Shaping a Nanobody Against a DUF1320 Protein

The starting design was a nanobody that sat mainly against the helices of a DUF1320 domain-containing protein from Alphaproteobacteria. All structures and binding outcomes here were computed, not measured. Residues are numbered sequentially along each chain, not by an antibody scheme.

Target: MAYADQSAMEKRFKDLELIELTNQDDPHAATVNAAELQVALDDASAEIDAMLGSRYPVPLNPAPAVIERLCCDIARYLLFSGKAPEEVQKRYDDAHKLLKRMATGDVALGSEVVANNTGPTFQAHPLAFNEKELFS

Starting nanobody: EVQLAESGGGLVEPGGSLRLSCAASGRISRIIFMGWGRQAPGKQRELVATIVRGGHTDYVDSVKGRFTISRDNAKNTVYLQMNSLKPEDTAVYYCNAVVRTRGGELQKSWGQGTQVTVSS

In silico complex, binder last:
């Protein structure tokens, strides 16, 4: 599940841009390719989880509105197949700067998000544990 | 579908260095995230270092300035250069990745672990 959807992207970016970015092999496309957009949103959400997982239980639920915005900026960047325009690159980099500050505690995520009280931790995937090490 | 192979662990004296490698293989479309966690005896597993697709990195405070994560995208391989090792760095180090498979799924994977022991 992604932190943003197609409606969130359409509120923030021009329709023509989204149509072109999600249909790079079809110059005649008239609508957003929803499947391509969803992949970008899902990948952006995975990047957010990777950056926040040191401090917060991920995926965030509920996710604050700021996370939706960052997901949109990251997803837009990810849709470019080559070098992104300078403005797109800057918004991507700024999103990661803000995520890093959230992960270190310099910026709060809002009252509905509870940080892990033990600092940076990660839940072990059950298949990663050796049974001999699970005795305690 | 996607498998992670770690190497580079071992025994080293305090102040020494090791370089861990983790290669991802299988039906990979793109790597979203690769990173390293560690688990010391009697402690919970902790995240150590991460690198995301766009190249941004993060480190737990206890290793900043001593450890460096890097990536070779052509080989789907991530490295952890560990310098100025201390006894408290002794742990099993696990590679972790989130990848988009060629089948279209996001897959979260863990490696088998490689032991790092720092002792005098």
């Amino acid at each position: 599940m992604a932190y943003a959807d197609q409606s969130a992207m359409e509120k923030r970016f021009k329709d023509l841009e989204l149509i072109e970015l999600t249909n790079q092999d079809d110059p005649h496309a008239a609508t957003v390719n929803a499947a391509e957009l969803q992949v970008a949103l899902d990948d952006a959400s995975a990047e957010i989880d990777a950056m926040l997982g040191s401090r917060y239980p991920v995926p965030l639920n509920p996710a604050p509105a700021v996370i939706e915005r960052l997901c949109c900026d990251i997803a837009r960047y990810l849709l470019f197949s080559g070098k992104a325009p300078e403005e797109v690159q800057k918004r991507y980099d700024d999103a990661h700067k803000l995520l890093k500050r959230m992960a270190t505690g310099d910026v709060a995520l809002g009252s509905e998000v509870v940080a892990n009280n033990t600092g940076p931790t990660f839940q072990a995937h059950p298949l990663a544990f050796n049974e001999k090490e699970l005795f305690s | 579908e996607v498998q992670l192979a770690e190497s580079g662990g071992g025994l080293v004296e305090p102040g020494g260095s090791l370089r861990l490698s983790c290669a991802a293989s299988g039906r990979i479309s793109r790597i979203i995230f690769m990173g390293w966690g560690r688990q010391a005896p009697g402690k919970q597993r902790e995240l150590v270092a991460t690198i995301v697709r766009g190249g941004h990195t993060d480190y737990v405070d206890s290793v900043k300035g001593r450890f460096t994560i890097s990536r070779d995208n052509a080989k789907n391989t991530v490295y952890l250069q560990m310098n100025s090792l201390k006894p408290e760095d002794t742990a099993v180090y696990y590679c972790n990745a989130v990848v988009r498979t060629r089948g279209g799924e996001l897959q979260k994977s863990w490696g088998q672990g490689t032991q790092v022991t720092v002792s005098s």

The binder's Arg30 and Arg100 formed salt bridges with target Asp43, and its Ile32 and Phe33 lay along the same helix. CDR2 reached across target Glu47, Met51, Tyr92, Asp93 and His96, while the framework touched target Phe122 and His125. Each variant was compared with the best design so far, the parent sequence.

1. Gly54Tyr, in CDR2, underperformed in silico. The glycine backbone had hydrogen-bonded to target Tyr92, and with a ring added the nanobody found no reliable pose. So close an approach may have left little room for a side chain.

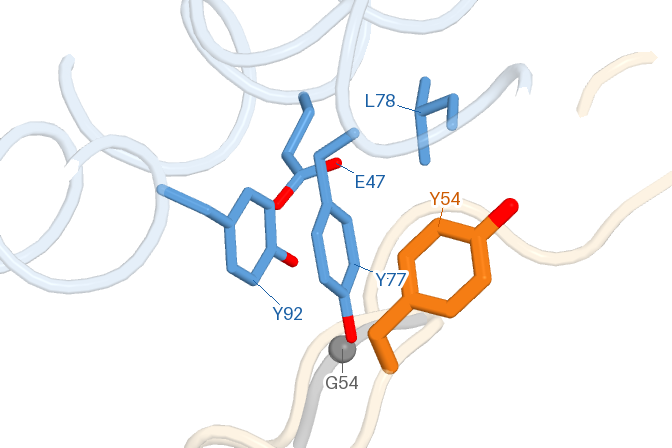
Gly54Tyr near target Glu47, Tyr77, Leu78 and Tyr92, with the old side chain gray, the new one orange and target residues blue. Each close-up shows one of several predicted models, with close polar atoms joined by dashes; a bond that most other predictions lack is treated as absent in the text.

2. Gly54Leu also underperformed the parent sequence in silico. Its placement was again uncertain, suggesting that the trouble beside target Tyr92 was bulk or lost backbone flexibility, rather than aromatic character.

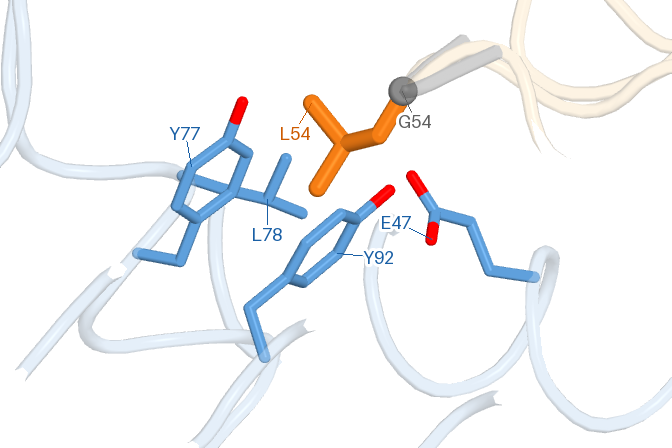
Gly54Leu, overlaid on the earlier pose, near target Glu47, Tyr77, Leu78 and Tyr92.

3. Arg30Tyr, in CDR1, outperformed by a wide margin in silico and became the parent sequence. The salt bridge to target Asp43 gave way to a hydrogen bond and packing against that residue, and the pose shifted. Tyrosine plausibly suited the site by offering both a polar tip and a rigid surface.

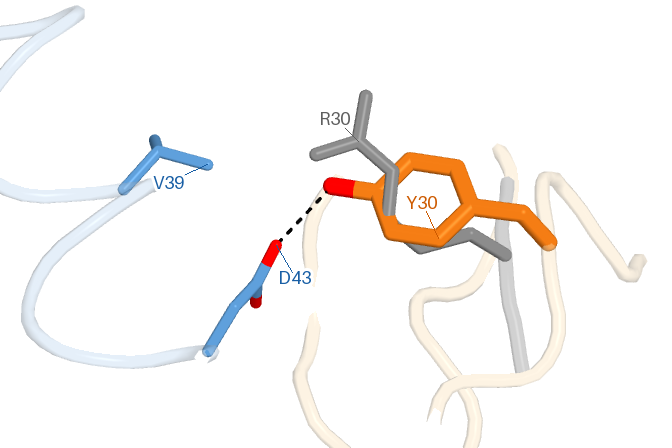
Arg30Tyr beside target Val39 and Asp43.

4. Phe33Arg/Gly54Glu/Tyr59Met/Leu106Phe badly underperformed in silico. No dependable pose emerged. Binder Phe33 and Leu106 had rested on target Ala50 and Ala46, while Tyr59 had no stable contact. Replacing Gly54 again was a plausible cause, but it was not isolated.

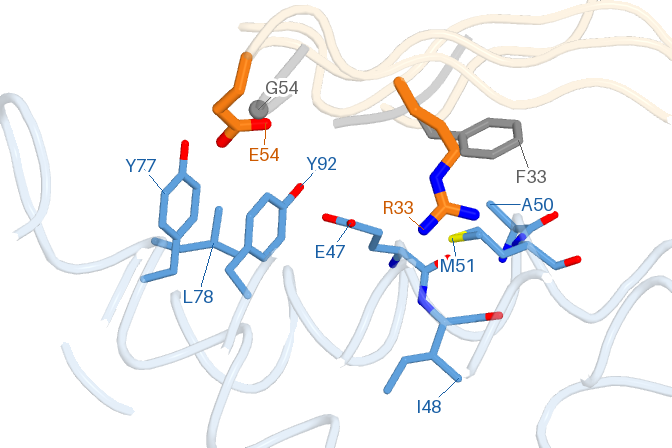
Phe33Arg and Gly54Glu, overlaid on the earlier pose, near target Glu47, Ala50, Met51 and Tyr92.

5. With His56Phe, in CDR2, the variant underperformed in silico. Histidine had packed against target Tyr92, Asp93 and His96 and hydrogen-bonded to Asp93. Phenylalanine could not make that bond, and it traded Tyr92 for Lys97. The shifted pose gained contacts elsewhere, but binder Tyr30 lost its packing on Asp43, which may have added to the cost.

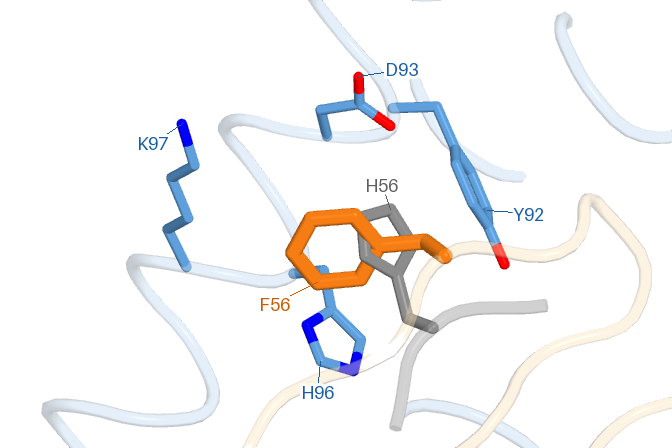
His56Phe among target Tyr92, Asp93, His96 and Lys97.

6. Asp58Ile, also in CDR2, outperformed in silico and was carried forward. Aspartate had made a hydrogen bond to target His96 and a salt bridge to Lys100. Isoleucine instead nestled against Met51, Lys100 and Ala103, and the pose adjusted, bringing binder Val52 onto Met51. Despite the lysine, this patch seemed to prefer a nonpolar partner, perhaps because much of a lysine is hydrocarbon.

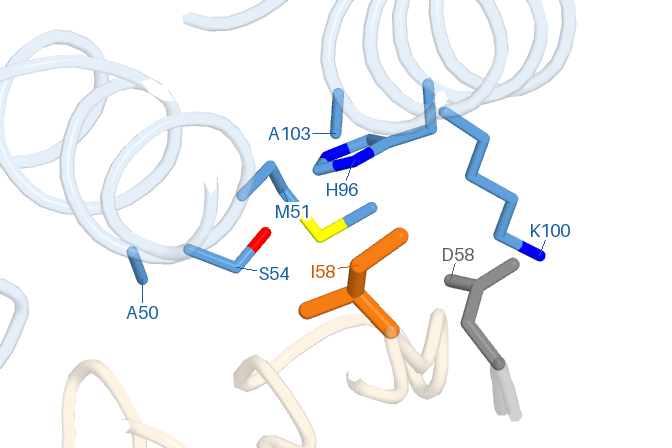
Asp58Ile near target Met51, His96, Lys100 and Ala103.

7. Phe33Thr/Thr50Pro/His56Phe/Ile58Val outperformed in silico, becoming the new parent sequence. In a shifted pose, binder Thr33 reached target Glu47 as well as Ala50, Pro50 firmed up a faint contact with Ala50, and Val58 kept isoleucine's partners. Binder Phe56 now lay against Met51, Tyr92, Asp93 and His96. Its effect may have depended on its neighbors, though no single swap could be credited.

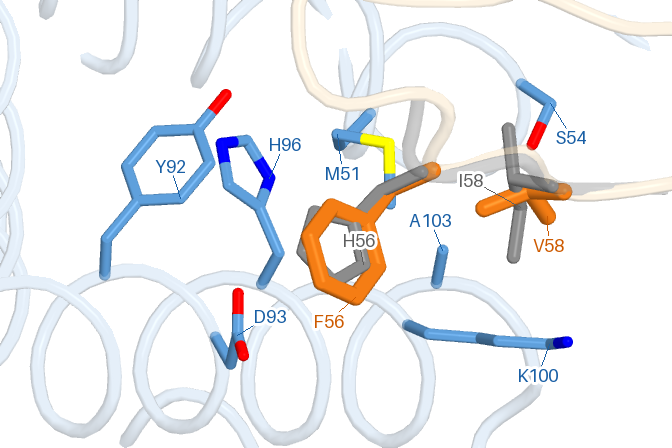
His56Phe and Ile58Val against target Met51, Tyr92, Asp93, His96, Lys100 and Ala103.

8. Tyr30Phe/Arg53Gln/Val58Ile/Leu106Phe underperformed heavily in silico. Without a hydroxyl, binder residue 30 lost its hydrogen bond to target Asp43, though it reached Leu78. Gln53 remained peripheral, and Phe106 gained packing on Asp42 and Ala46. Ile58 held only Lys100 in the altered pose, but isoleucine had served well before, so its size alone was an unlikely explanation.

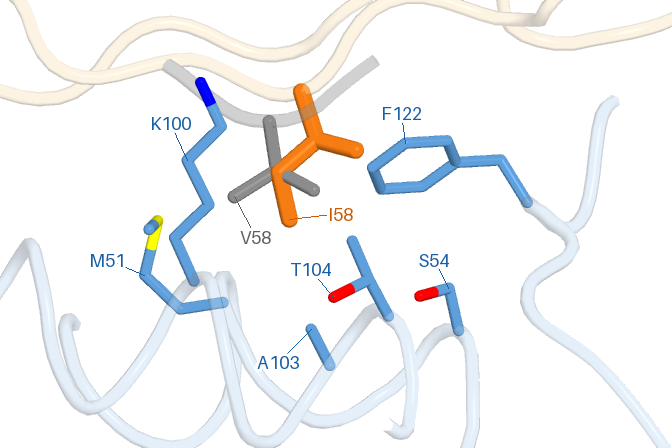
Val58Ile near target Met51, Lys100 and Ala103.

9. The CDR1 swap Ile32Tyr greatly underperformed in silico. Isoleucine had leaned on target Asp43, whereas tyrosine packed against and hydrogen-bonded to Asp42. The nanobody moved, pulling its Thr33 off Glu47 and Ala50 and its Val52 off Met51. The new contacts apparently did not repay that disruption.

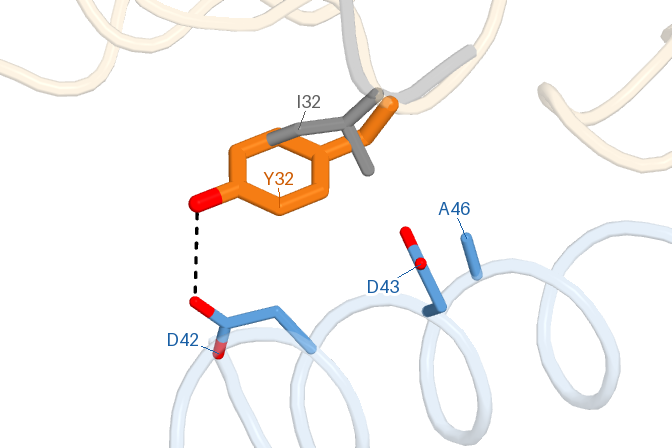
Ile32Tyr near target Asp42, Asp43 and Ala46, with the old binder overlaid on the new pose.

10. In silico, Tyr30Pro/Thr33Ser/Val58Trp/Asn96Trp underperformed by a long way. Binder Pro30 let go of target Asp43, Ser33 only grazed Ala46, and position 96 stayed out of contact. Trp58 hydrogen-bonded to the Met51 backbone, but in the new pose binder Val52 left Met51 and His96. The losses in both loops may have contributed.

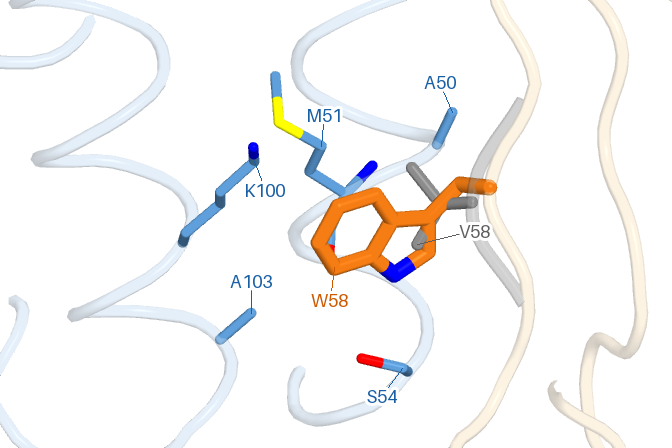
Val58Trp near target Ala50, Met51, Lys100 and Ala103, with the old binder overlaid on the new pose.

11. Arg53Ser, in CDR2, performed about level with the parent sequence in silico and was not kept. Arginine had merely brushed target Asp43, Glu47, Leu78 and Tyr92, while serine made a hydrogen bond to Glu47. The position appeared to contribute little either way.

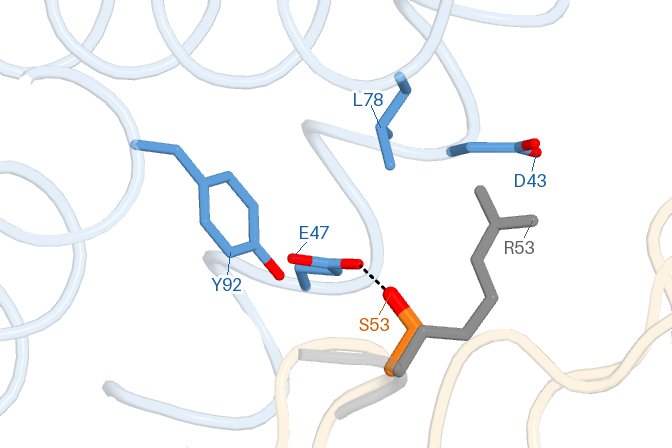
Arg53Ser among target Asp43, Glu47, Leu78 and Tyr92.

12. Thr33Phe/Pro50Thr/Val58Phe/Val98Arg sharply underperformed in silico. The model could not place it with confidence. Two swaps restored starting residues facing target Ala50, while the others added bulk near Met51 and Ala46. Crowding was possible, but the cause remained unresolved.

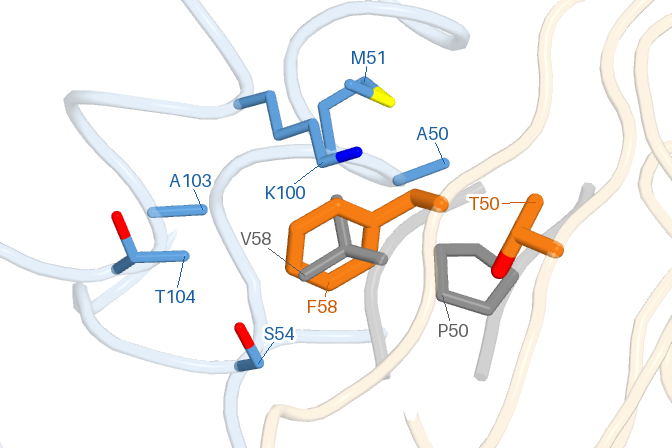
Val58Phe and Pro50Thr near target Ala50, Met51, Lys100 and Ala103.

13. Pro50Tyr/Val98Ile/Glu105Lys/Ser109Asp likewise underperformed severely in silico, with no convincing pose. Of the replaced residues, only binder Pro50 had made firm contact, on target Ala50. A tyrosine may not have fitted there, although the three CDR3 swaps could also have mattered.

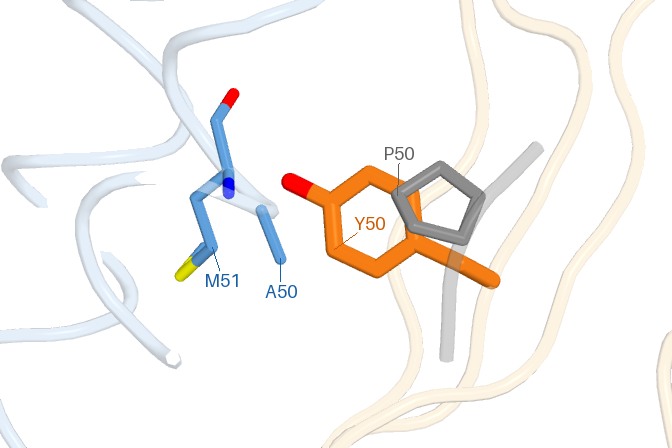
Pro50Tyr beside target Ala50 and Met51.

14. Arg100Trp, in CDR3, underperformed drastically in silico. Arginine had hydrogen-bonded to the backbone of target Val39 and formed a salt bridge with Asp43. Uncharged tryptophan could not supply that pairing, and the pose became uncertain, suggesting that this arginine was an anchor.

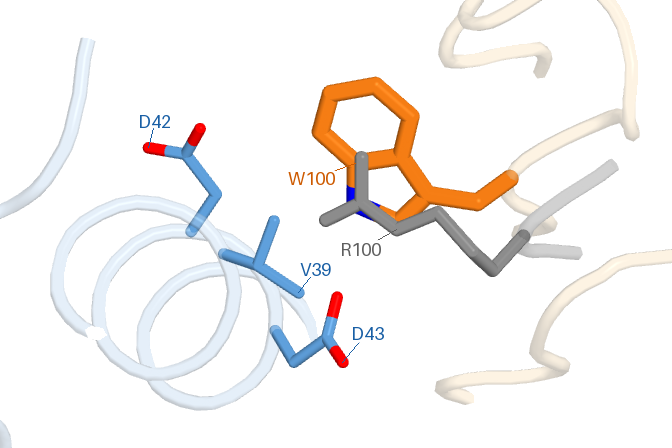
Arg100Trp, overlaid on the earlier pose, near target Val39, Asp42 and Asp43.

15. Val52His/Phe56Asn/Thr57Trp/Glu105Phe was another large underperformer in silico, yielding no trustworthy placement. Binder Val52 and Phe56 had both covered target Met51 and His96, whereas Thr57 and Glu105 had made little or no contact. Making the first two more polar probably hurt, but their share was not separated.

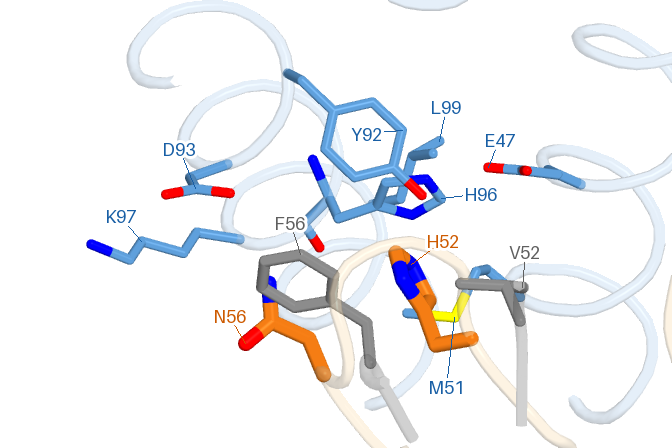
Val52His and Phe56Asn, overlaid on the earlier pose, near target Glu47, Met51, Tyr92, Asp93 and His96.

16. Val58Gly markedly underperformed in silico. Valine had filled the space between target Met51, Lys100 and Ala103, while glycine scarcely reached Met51. As the pose moved, binder Asp61 gained a salt bridge to target Arg55, but Tyr30 lost Asp43. This one small side chain seemed to help seat the whole nanobody.

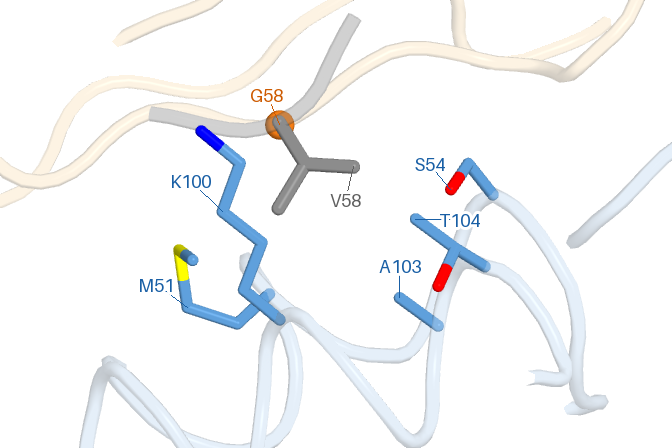
Val58Gly near target Met51, Lys100 and Ala103.

The best design was variant 7, which differed from the start by Arg30Tyr/Phe33Thr/Thr50Pro/His56Phe/Asp58Val. It far outperformed the start in silico, and its interface was predicted with confidence.

Final nanobody: EVQLAESGGGLVEPGGSLRLSCAASGRISYIITMGWGRQAPGKQRELVAPIVRGGFTVYVDSVKGRFTISRDNAKNTVYLQMNSLKPEDTAVYYCNAVVRTRGGELQKSWGQGTQVTVSS

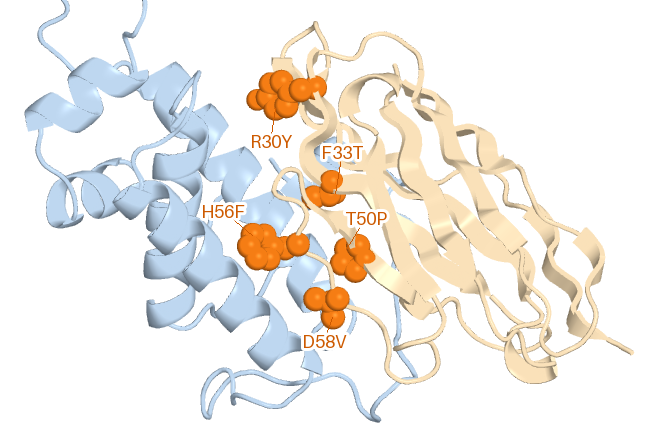
The final complex, with the target pale blue, the binder pale orange and the side chains that differ from the start as orange spheres.

The predictions favored a binder that held two regions of this target. At target Asp43, they favored a hydrogen-bonding tyrosine at binder position 30 and a charged arginine at 100, with isoleucine at 32 alongside. At target Met51, Lys100 and Ala103, they favored a compact, branched, nonpolar residue at binder position 58. The best design also had Val52 and Phe56 covering target Met51 and His96, and Thr33 and Pro50 against target Ala50, though the swaps at 33, 50 and 56 succeeded only as part of a group.

The predictions argued against replacing binder Gly54 with a bulky residue beside target Tyr92, putting a large ring at position 32 or 100, or stripping the side chain from 58. An added hydrogen bond was no guarantee of better predicted binding, especially when it came at the expense of packing.